# Side-chain requirements of a minibinder against a DUF2442 protein

A surface that mixes nonpolar side chains, charged groups and exposed backbone sets a binder conflicting tasks. Hydrocarbon is best shielded from water, but any polar group covered along with it needs a new partner. The DUF2442 domain-containing protein of Prochlorothrix hollandica presents such a surface, spread over helix, strands and loops.

Target sequence: MVPSNTLSAADLEAQIDRAERVAQLADAGEPRAQAAHYDRDTDRVVIQLRDGSVFMFPSRLGQGLAGAAAADLARVEVTPSGIGLHWERLDVDLQVPSLLRGIYGTQAWMARLRGDVG

The starting design is a three-helix minibinder of 76 residues: MTEEEKRRALQRRLIAAVEDTQHYASKYGPDNREVLLAAADFAEQIMIVYSGVLSESAMKYLRNLRKGFIEEYLDQ

Computed backbone of the complex, before any changes:
């Protein structure tokens, strides 16, 4: 049984092709990760961006990362589009464009971070 | 390419397509509520149609992306 809003495979393939074309145009103007790693000496996530710049942030700021074991933090992957960072062992996902804007989690998480500082 | 390499390549392409739709929703819409629902539907359709290609971890990740689209929609 096919749900009432399920597209045909051909229609869905066309949508995927369209998303790829839009991404190619957007990629020139969007920061995307090429690689990422965890630096245990400084407790920082280090992100190499496709434009050659490097961004880093302390792991304790990231929602789901604070207090995690170094071995788990070290297992970070860049997602296929380069938009996301994924920690399989922690089940954590953070978005690179958000991180570059100083947003390390949900609105609720950010409010707690600001309260903890304040 | 082996069949497993083809499967992994398709999986990566599908995930990227959903992630890029999230970016489109954020970047190109001044009122992006309808775009968020369309992105959630797109993620759901990919999970339905391509479930045989997607690993358990990929399915979980796509569900999390879809959930994020819905939560952002409800926040607006």

All structures and effects described here come from calculations on the modelled interface, with no experimental measurement. Each variant applies one or more swaps to the running best, initially the starting design, and is compared with it. Swaps always refer to binder residues.

## Helix 1 and positions on the neighboring helices

A38S leaves predicted binding unchanged. Neither alanine nor serine at this helix 2 position keeps a lasting contact with the target, so the added hydroxyl has no evident partner across the interface. The swap is not retained.

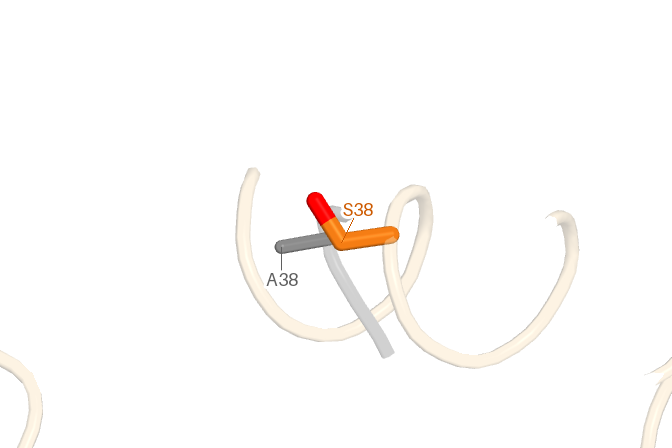
A38S, with no target residue near enough to draw; close-ups show the old side chain in gray, the new one in orange and target residues in blue. The close-ups each come from a single predicted structure, whose polar contacts are dashed; a bond that most other predictions lack is treated as absent in the text.

R12W is disfavored by the calculation. The arginine, on helix 1, rests against target P80, and the tryptophan does the same. Aromatic rings often pair well with proline, but this one gains no additional partner, and the contacts do not explain the decline.

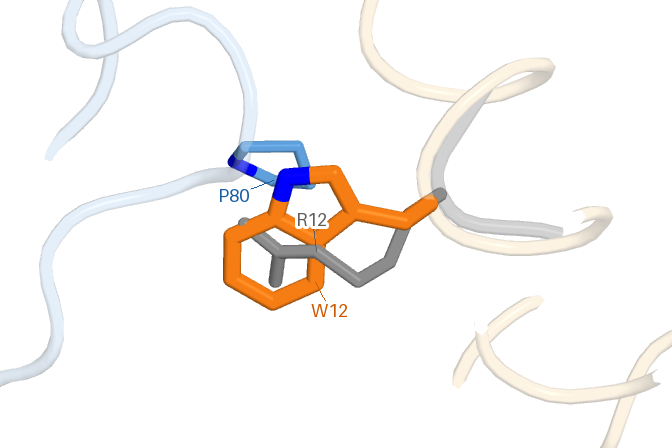
R12W beside target P80.

With A17E and S57T together, predicted binding is greatly reduced, and the binder can no longer be placed reliably on the target. Beforehand, binder A17 lies against target I16, while binder S57 on helix 3 only grazes target E88. Glutamate may be a poor fit beside a nonpolar residue on a target helix that also bears D17 and E20, although the two swaps are not separated here.

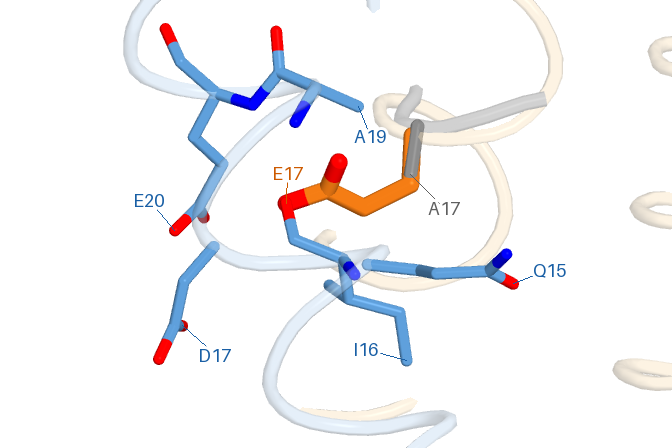
A17E laid onto the earlier design's pose, with target Q15, I16, D17, A19 and E20.

The combination of A16V, I46P, S57N and L65Y is strongly disfavored and yields no dependable model of the complex. In the running best, binder A16 sits against target P80 and S81, and binder I46 against target L12. Binder S57 is peripheral, and L65 has no persistent target contact. Proline lacks the amide hydrogen that a helix needs, so distortion of helix 2 is a plausible cause, but the other swaps may contribute.

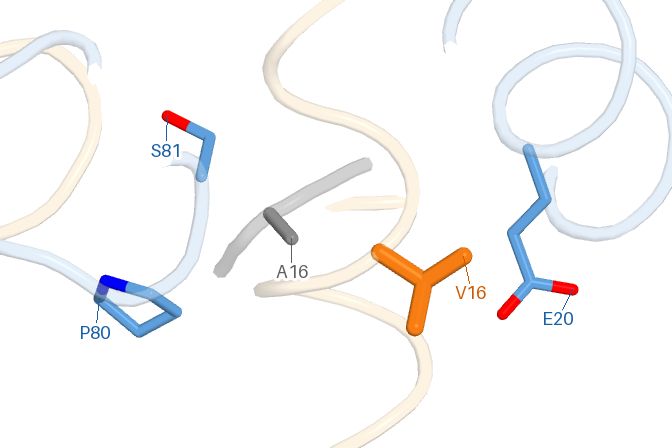
A16V superimposed on the earlier design's pose, with target E20, P80 and S81.

Pairing A17W with H23V reduces predicted binding. The original helix 1 residues meet different parts of the target, the alanine at I16 and the histidine at I83, whereas the variant's placement is too uncertain to assign contacts. Tryptophan may crowd the first site, or valine may fall short of the second. The starting design remains the running best.

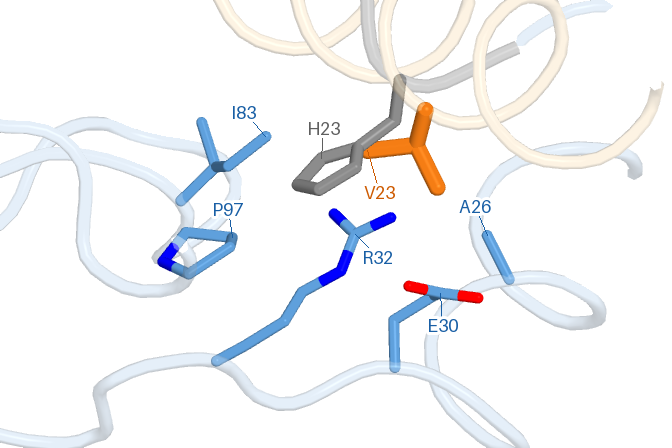
H23V among target A26, E30, R32, I83 and P97.

## The target's N-terminal loop and acidic strand

Q45S with N64K is favored by the calculation. On helix 2, the glutamine forms hydrogen bonds to the backbone of target N5 and L7 and touches target T6 and L12; the shorter serine keeps only the L12 contact. On helix 3, the asparagine scarcely reaches target D91 and D93, whereas lysine forms salt bridges with both and a hydrogen bond to the D91 backbone. A long, positive side chain suits this acidic strand and is the likelier source of the gain, though the pair is tested together. Both swaps enter the running best.

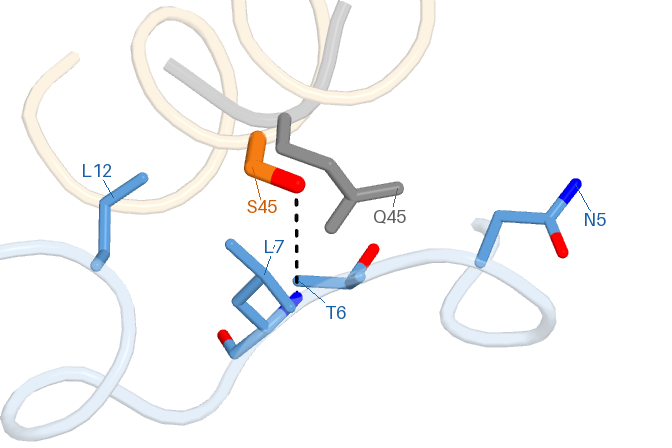
Q45S with target N5, T6, L7 and L12.

## The target helix and the loop around P80

Predicted binding is reduced by I15L with D20Q. Leucine touches target P80 as isoleucine does. Glutamine stays against target A23 but exchanges the aspartate's salt bridge to target R32 for a hydrogen bond. Elsewhere, binder Y50 gains a hydrogen bond to target E13, while binder H23 loses contact with target E30 and binder Y61 with target T79. These scattered changes do not single out either swap, and neither is kept.

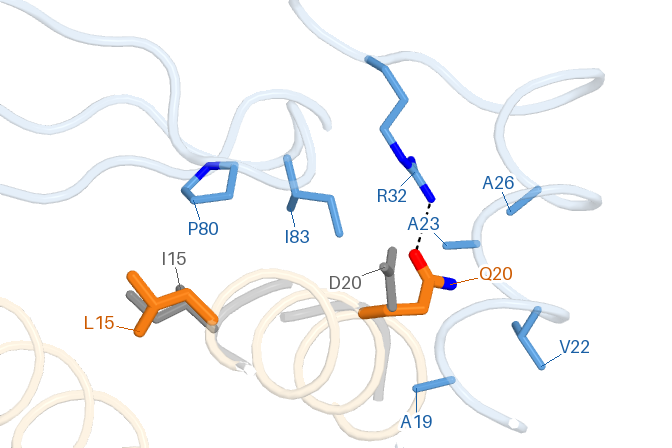
D20Q and I15L with target residues including A19, V22, A23, R32 and P80.

The variant carrying R12Q, F42T, Y50F and K64P is strongly disfavored, and no well-defined binding arrangement emerges. The replaced residues span the site: binder R12 meets target P80, binder F42 and Y50 cover target L12 and I16, and binder K64 pairs with target D91 and D93. Threonine offers much less nonpolar surface than phenylalanine, and proline both removes a charge and tends to break a helix. Either could matter, but the loss cannot be apportioned.

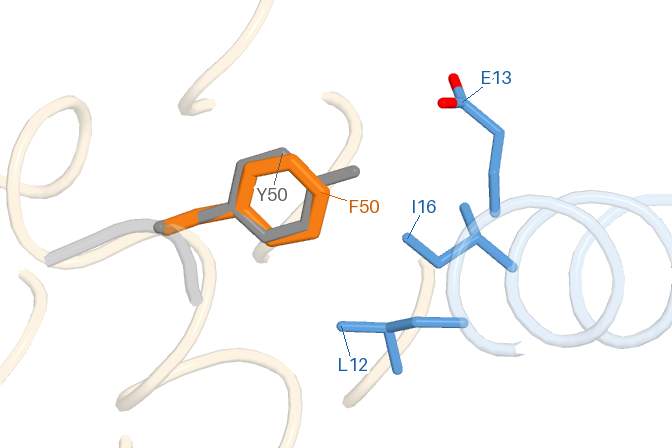
Y50F laid onto the earlier design's pose, with target L12, E13 and I16.

I15L on its own reduces predicted binding. Both isomers contact target P80, yet with leucine, binder A17 loses its contact with target I16 and binder E19 settles against target T79. Moving the side-chain branch may shift how helix 1 is seated. This swap could also account for some of the decline seen when it accompanies D20Q.

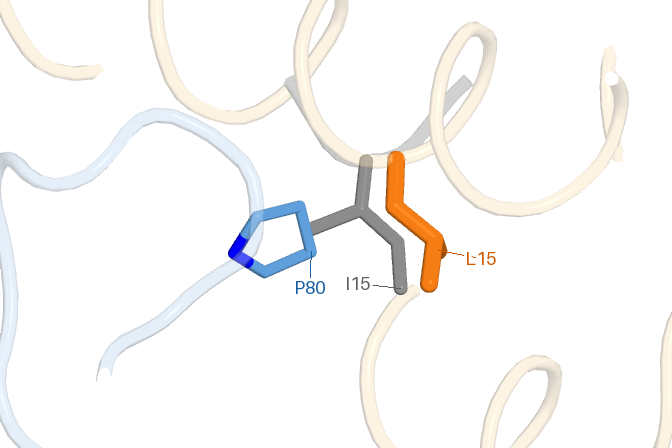
I15L next to target P80.

## Charged and peripheral positions

R13W greatly reduces predicted binding. The arginine on helix 1 lies along target I16 and E20 and forms salt bridges with target D17 and E20. With tryptophan, the calculation finds no trustworthy position for the binder. Arginine seems to suit both aspects of the target helix, laying its methylene groups over a nonpolar patch and bringing its charge to the adjacent carboxylates. A rigid, neutral indole cannot do both.

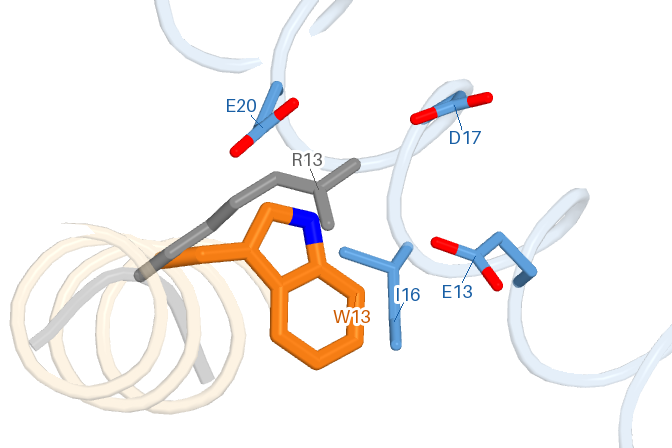
R13W superimposed on the earlier design's pose, with target E13, I16, D17 and E20.

The calculation disfavors K64I. Isoleucine only brushes target D91 and D93, and the lysine's salt bridges and backbone hydrogen bond disappear. This single swap supports the inference that lysine contributes to the earlier gain from Q45S with N64K, probably through its reach and charge. Lysine stays.

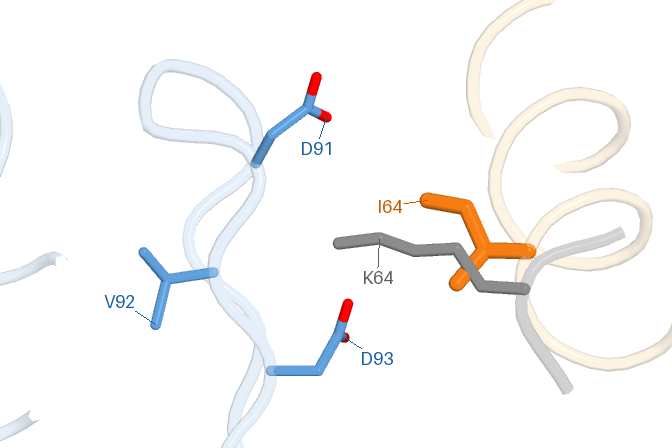
K64I opposite target D91, V92 and D93.

With Y24H and D41L, predicted binding is essentially unchanged. Histidine on helix 1 makes fuller contact with target V22 than the tyrosine does, while neither aspartate nor leucine at binder position 41 on helix 2 engages the target consistently. The closer contact brings no net benefit, and the pair is not adopted from this variant.

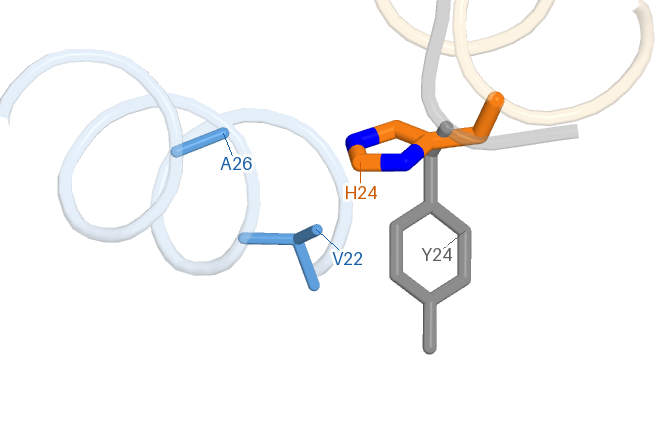
Y24H with target V22 and A26.

## The alanines of helix 1

A16V alone is disfavored. Valine touches target P80 and S81 just as alanine does, and binder R12 even gains a hydrogen bond to the backbone of target P80, so the contacts give no direct explanation. The branched side chain may be too bulky this close to the loop, or its lower helix propensity may count against it.

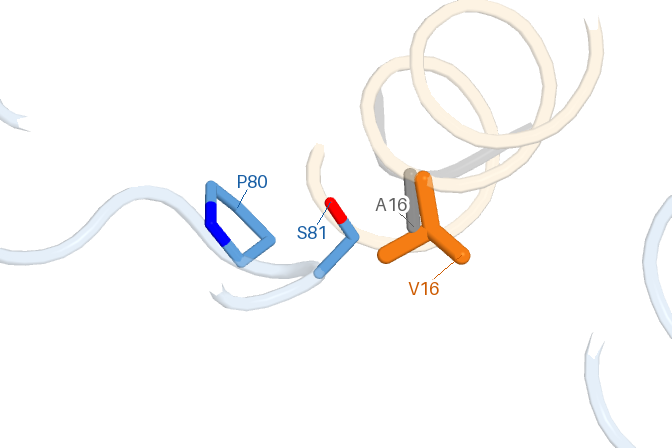
A16V against target P80 and S81.

Together, R12H, A17F, I48L and K60Y reduce predicted binding. Histidine preserves the contact with target P80, phenylalanine extends the alanine's contact with target I16 to Q15 and A19, and leucine lies more firmly on target T6. Tyrosine touches target D91 and replaces the lysine's salt bridge with a hydrogen bond.

Other residues adjust as well. Binder F42 and E44 gain contacts with target L7 and T6, respectively, and binder Y50 bonds to target E13. However, binder L14, D20 and F42 lose their respective packing against target I16, A23 and L12. The added bulk may displace the binder from the target helix, although no single swap can be held responsible. None is retained.

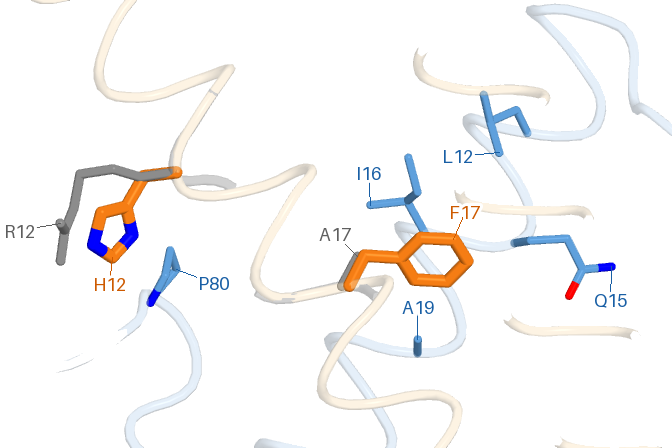
A17F and R12H with target L12, Q15, I16, A19 and P80.

## Helix 2 and the middle of helix 1

Y24H, N32D, D41L and E44R in combination greatly improve predicted binding. Histidine again closes on target V22, and binder position 32, in a loop, has no stable target contact before or after. On helix 2, two previously unengaged positions now meet the target's N-terminal loop: the leucine lies against N5 and L7, and the arginine donates a hydrogen bond to the N5 backbone. Binder F42 and S45 also gain contacts with target L7, and binder H23 with target P97.

Because Y24H with D41L is neutral on the same background, the gain requires N32D, E44R or both, possibly in cooperation with that pair. One interpretation is that arginine helps position the loop where leucine can cover it. All four swaps are carried forward.

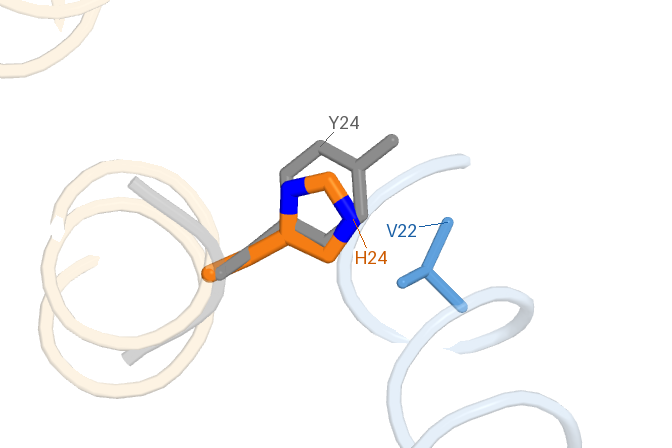
Y24H beside target V22.

R12I with R44H is disfavored by the calculation. Isoleucine maintains the contact with target P80. Histidine gives up the arginine's hydrogen bond to the backbone of target N5, instead touching target V2 and bonding to the backbone of target P3. Contacts so near the chain end may hold the loop less effectively, but losing binder R12 may also matter, as R12W suggests. Both arginines are kept.

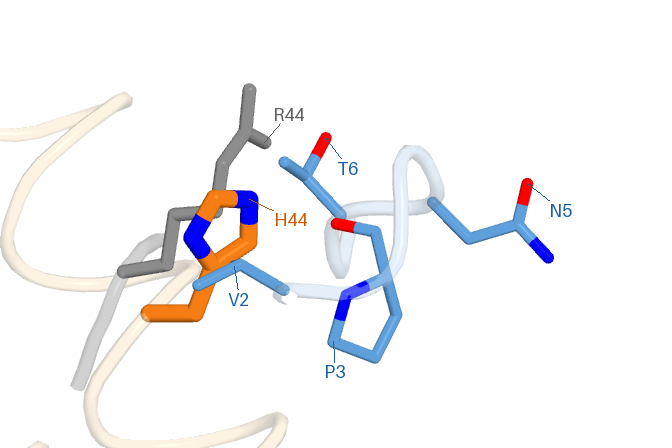
R44H with target V2, P3, N5 and T6.

D20T improves predicted binding. Aspartate touches target A23 and forms a salt bridge with target R32; threonine forgoes that bridge and fits against target A19, V22 and A23. Its methyl group appears to suit this small nonpolar patch, where a carboxylate would be costly to strip of water. Glutamine, tried here only alongside I15L, does not make this broader contact. The threonine joins the running best.

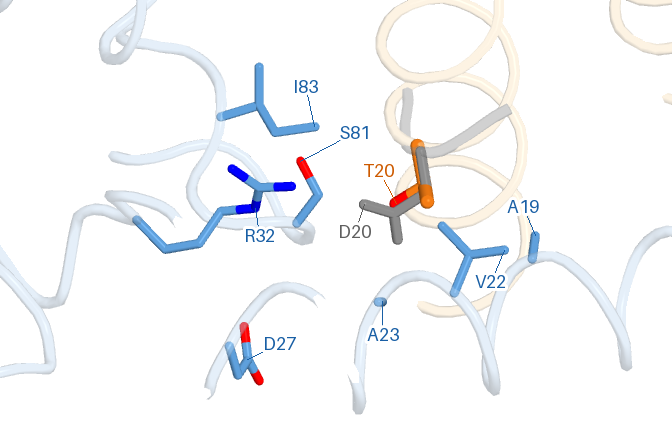
D20T with target residues including A19, V22, A23 and R32.

## The interface as a whole

The best design overall carries D20T, Y24H, N32D, D41L, E44R, Q45S and N64K. Its predicted binding is greatly improved over the start, and its interface is modelled with confidence.

Final sequence: MTEEEKRRALQRRLIAAVETTQHHASKYGPDDREVLLAAALFARSIMIVYSGVLSESAMKYLRKLRKGFIEEYLDQ

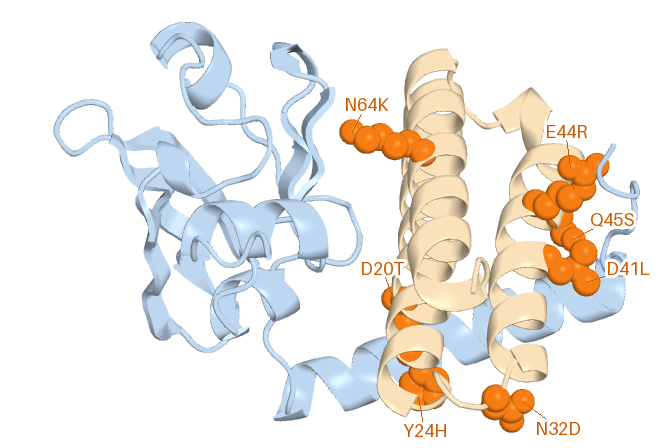
The final complex, with the target in pale blue, the binder in pale orange and side chains that differ from the start as orange spheres.

The predictions favor a binder that covers the nonpolar face of the target helix and meets the nearby acids with long, positive side chains. Binder L14, A17, F42, I46, V49 and Y50 enclose target L12 and I16, and a compact, neutral threonine at binder position 20 continues this cover over target A19, V22 and A23. Binder R13 pairs with target D17 and E20, and binder K64 with target D91 and D93. Single swaps support the choices at positions 13, 20 and 64.

At the loop around target P80, the calculation prefers binder R12, I15 and a small A16 to the alternatives tried, with binder E19 supplying hydrogen bonds to target T79 and S81. Along the target's N-terminal loop, it favors a design with a nonpolar L41, a small S45 and R44. These are supported only in combination, and the arginine's hydrogen bond is not among the contacts of the final model.

The predictions argue against removing the positive charge at binder positions 13 or 64 and against enlarging A16. With less certainty, since these swaps occur only in groups, they also argue against large or acidic residues at position 17, a smaller residue at position 42 and proline within the helices. Added contacts alone do not ensure better predicted binding, and even a salt bridge can be worth giving up when a neutral side chain fits the surrounding surface more closely.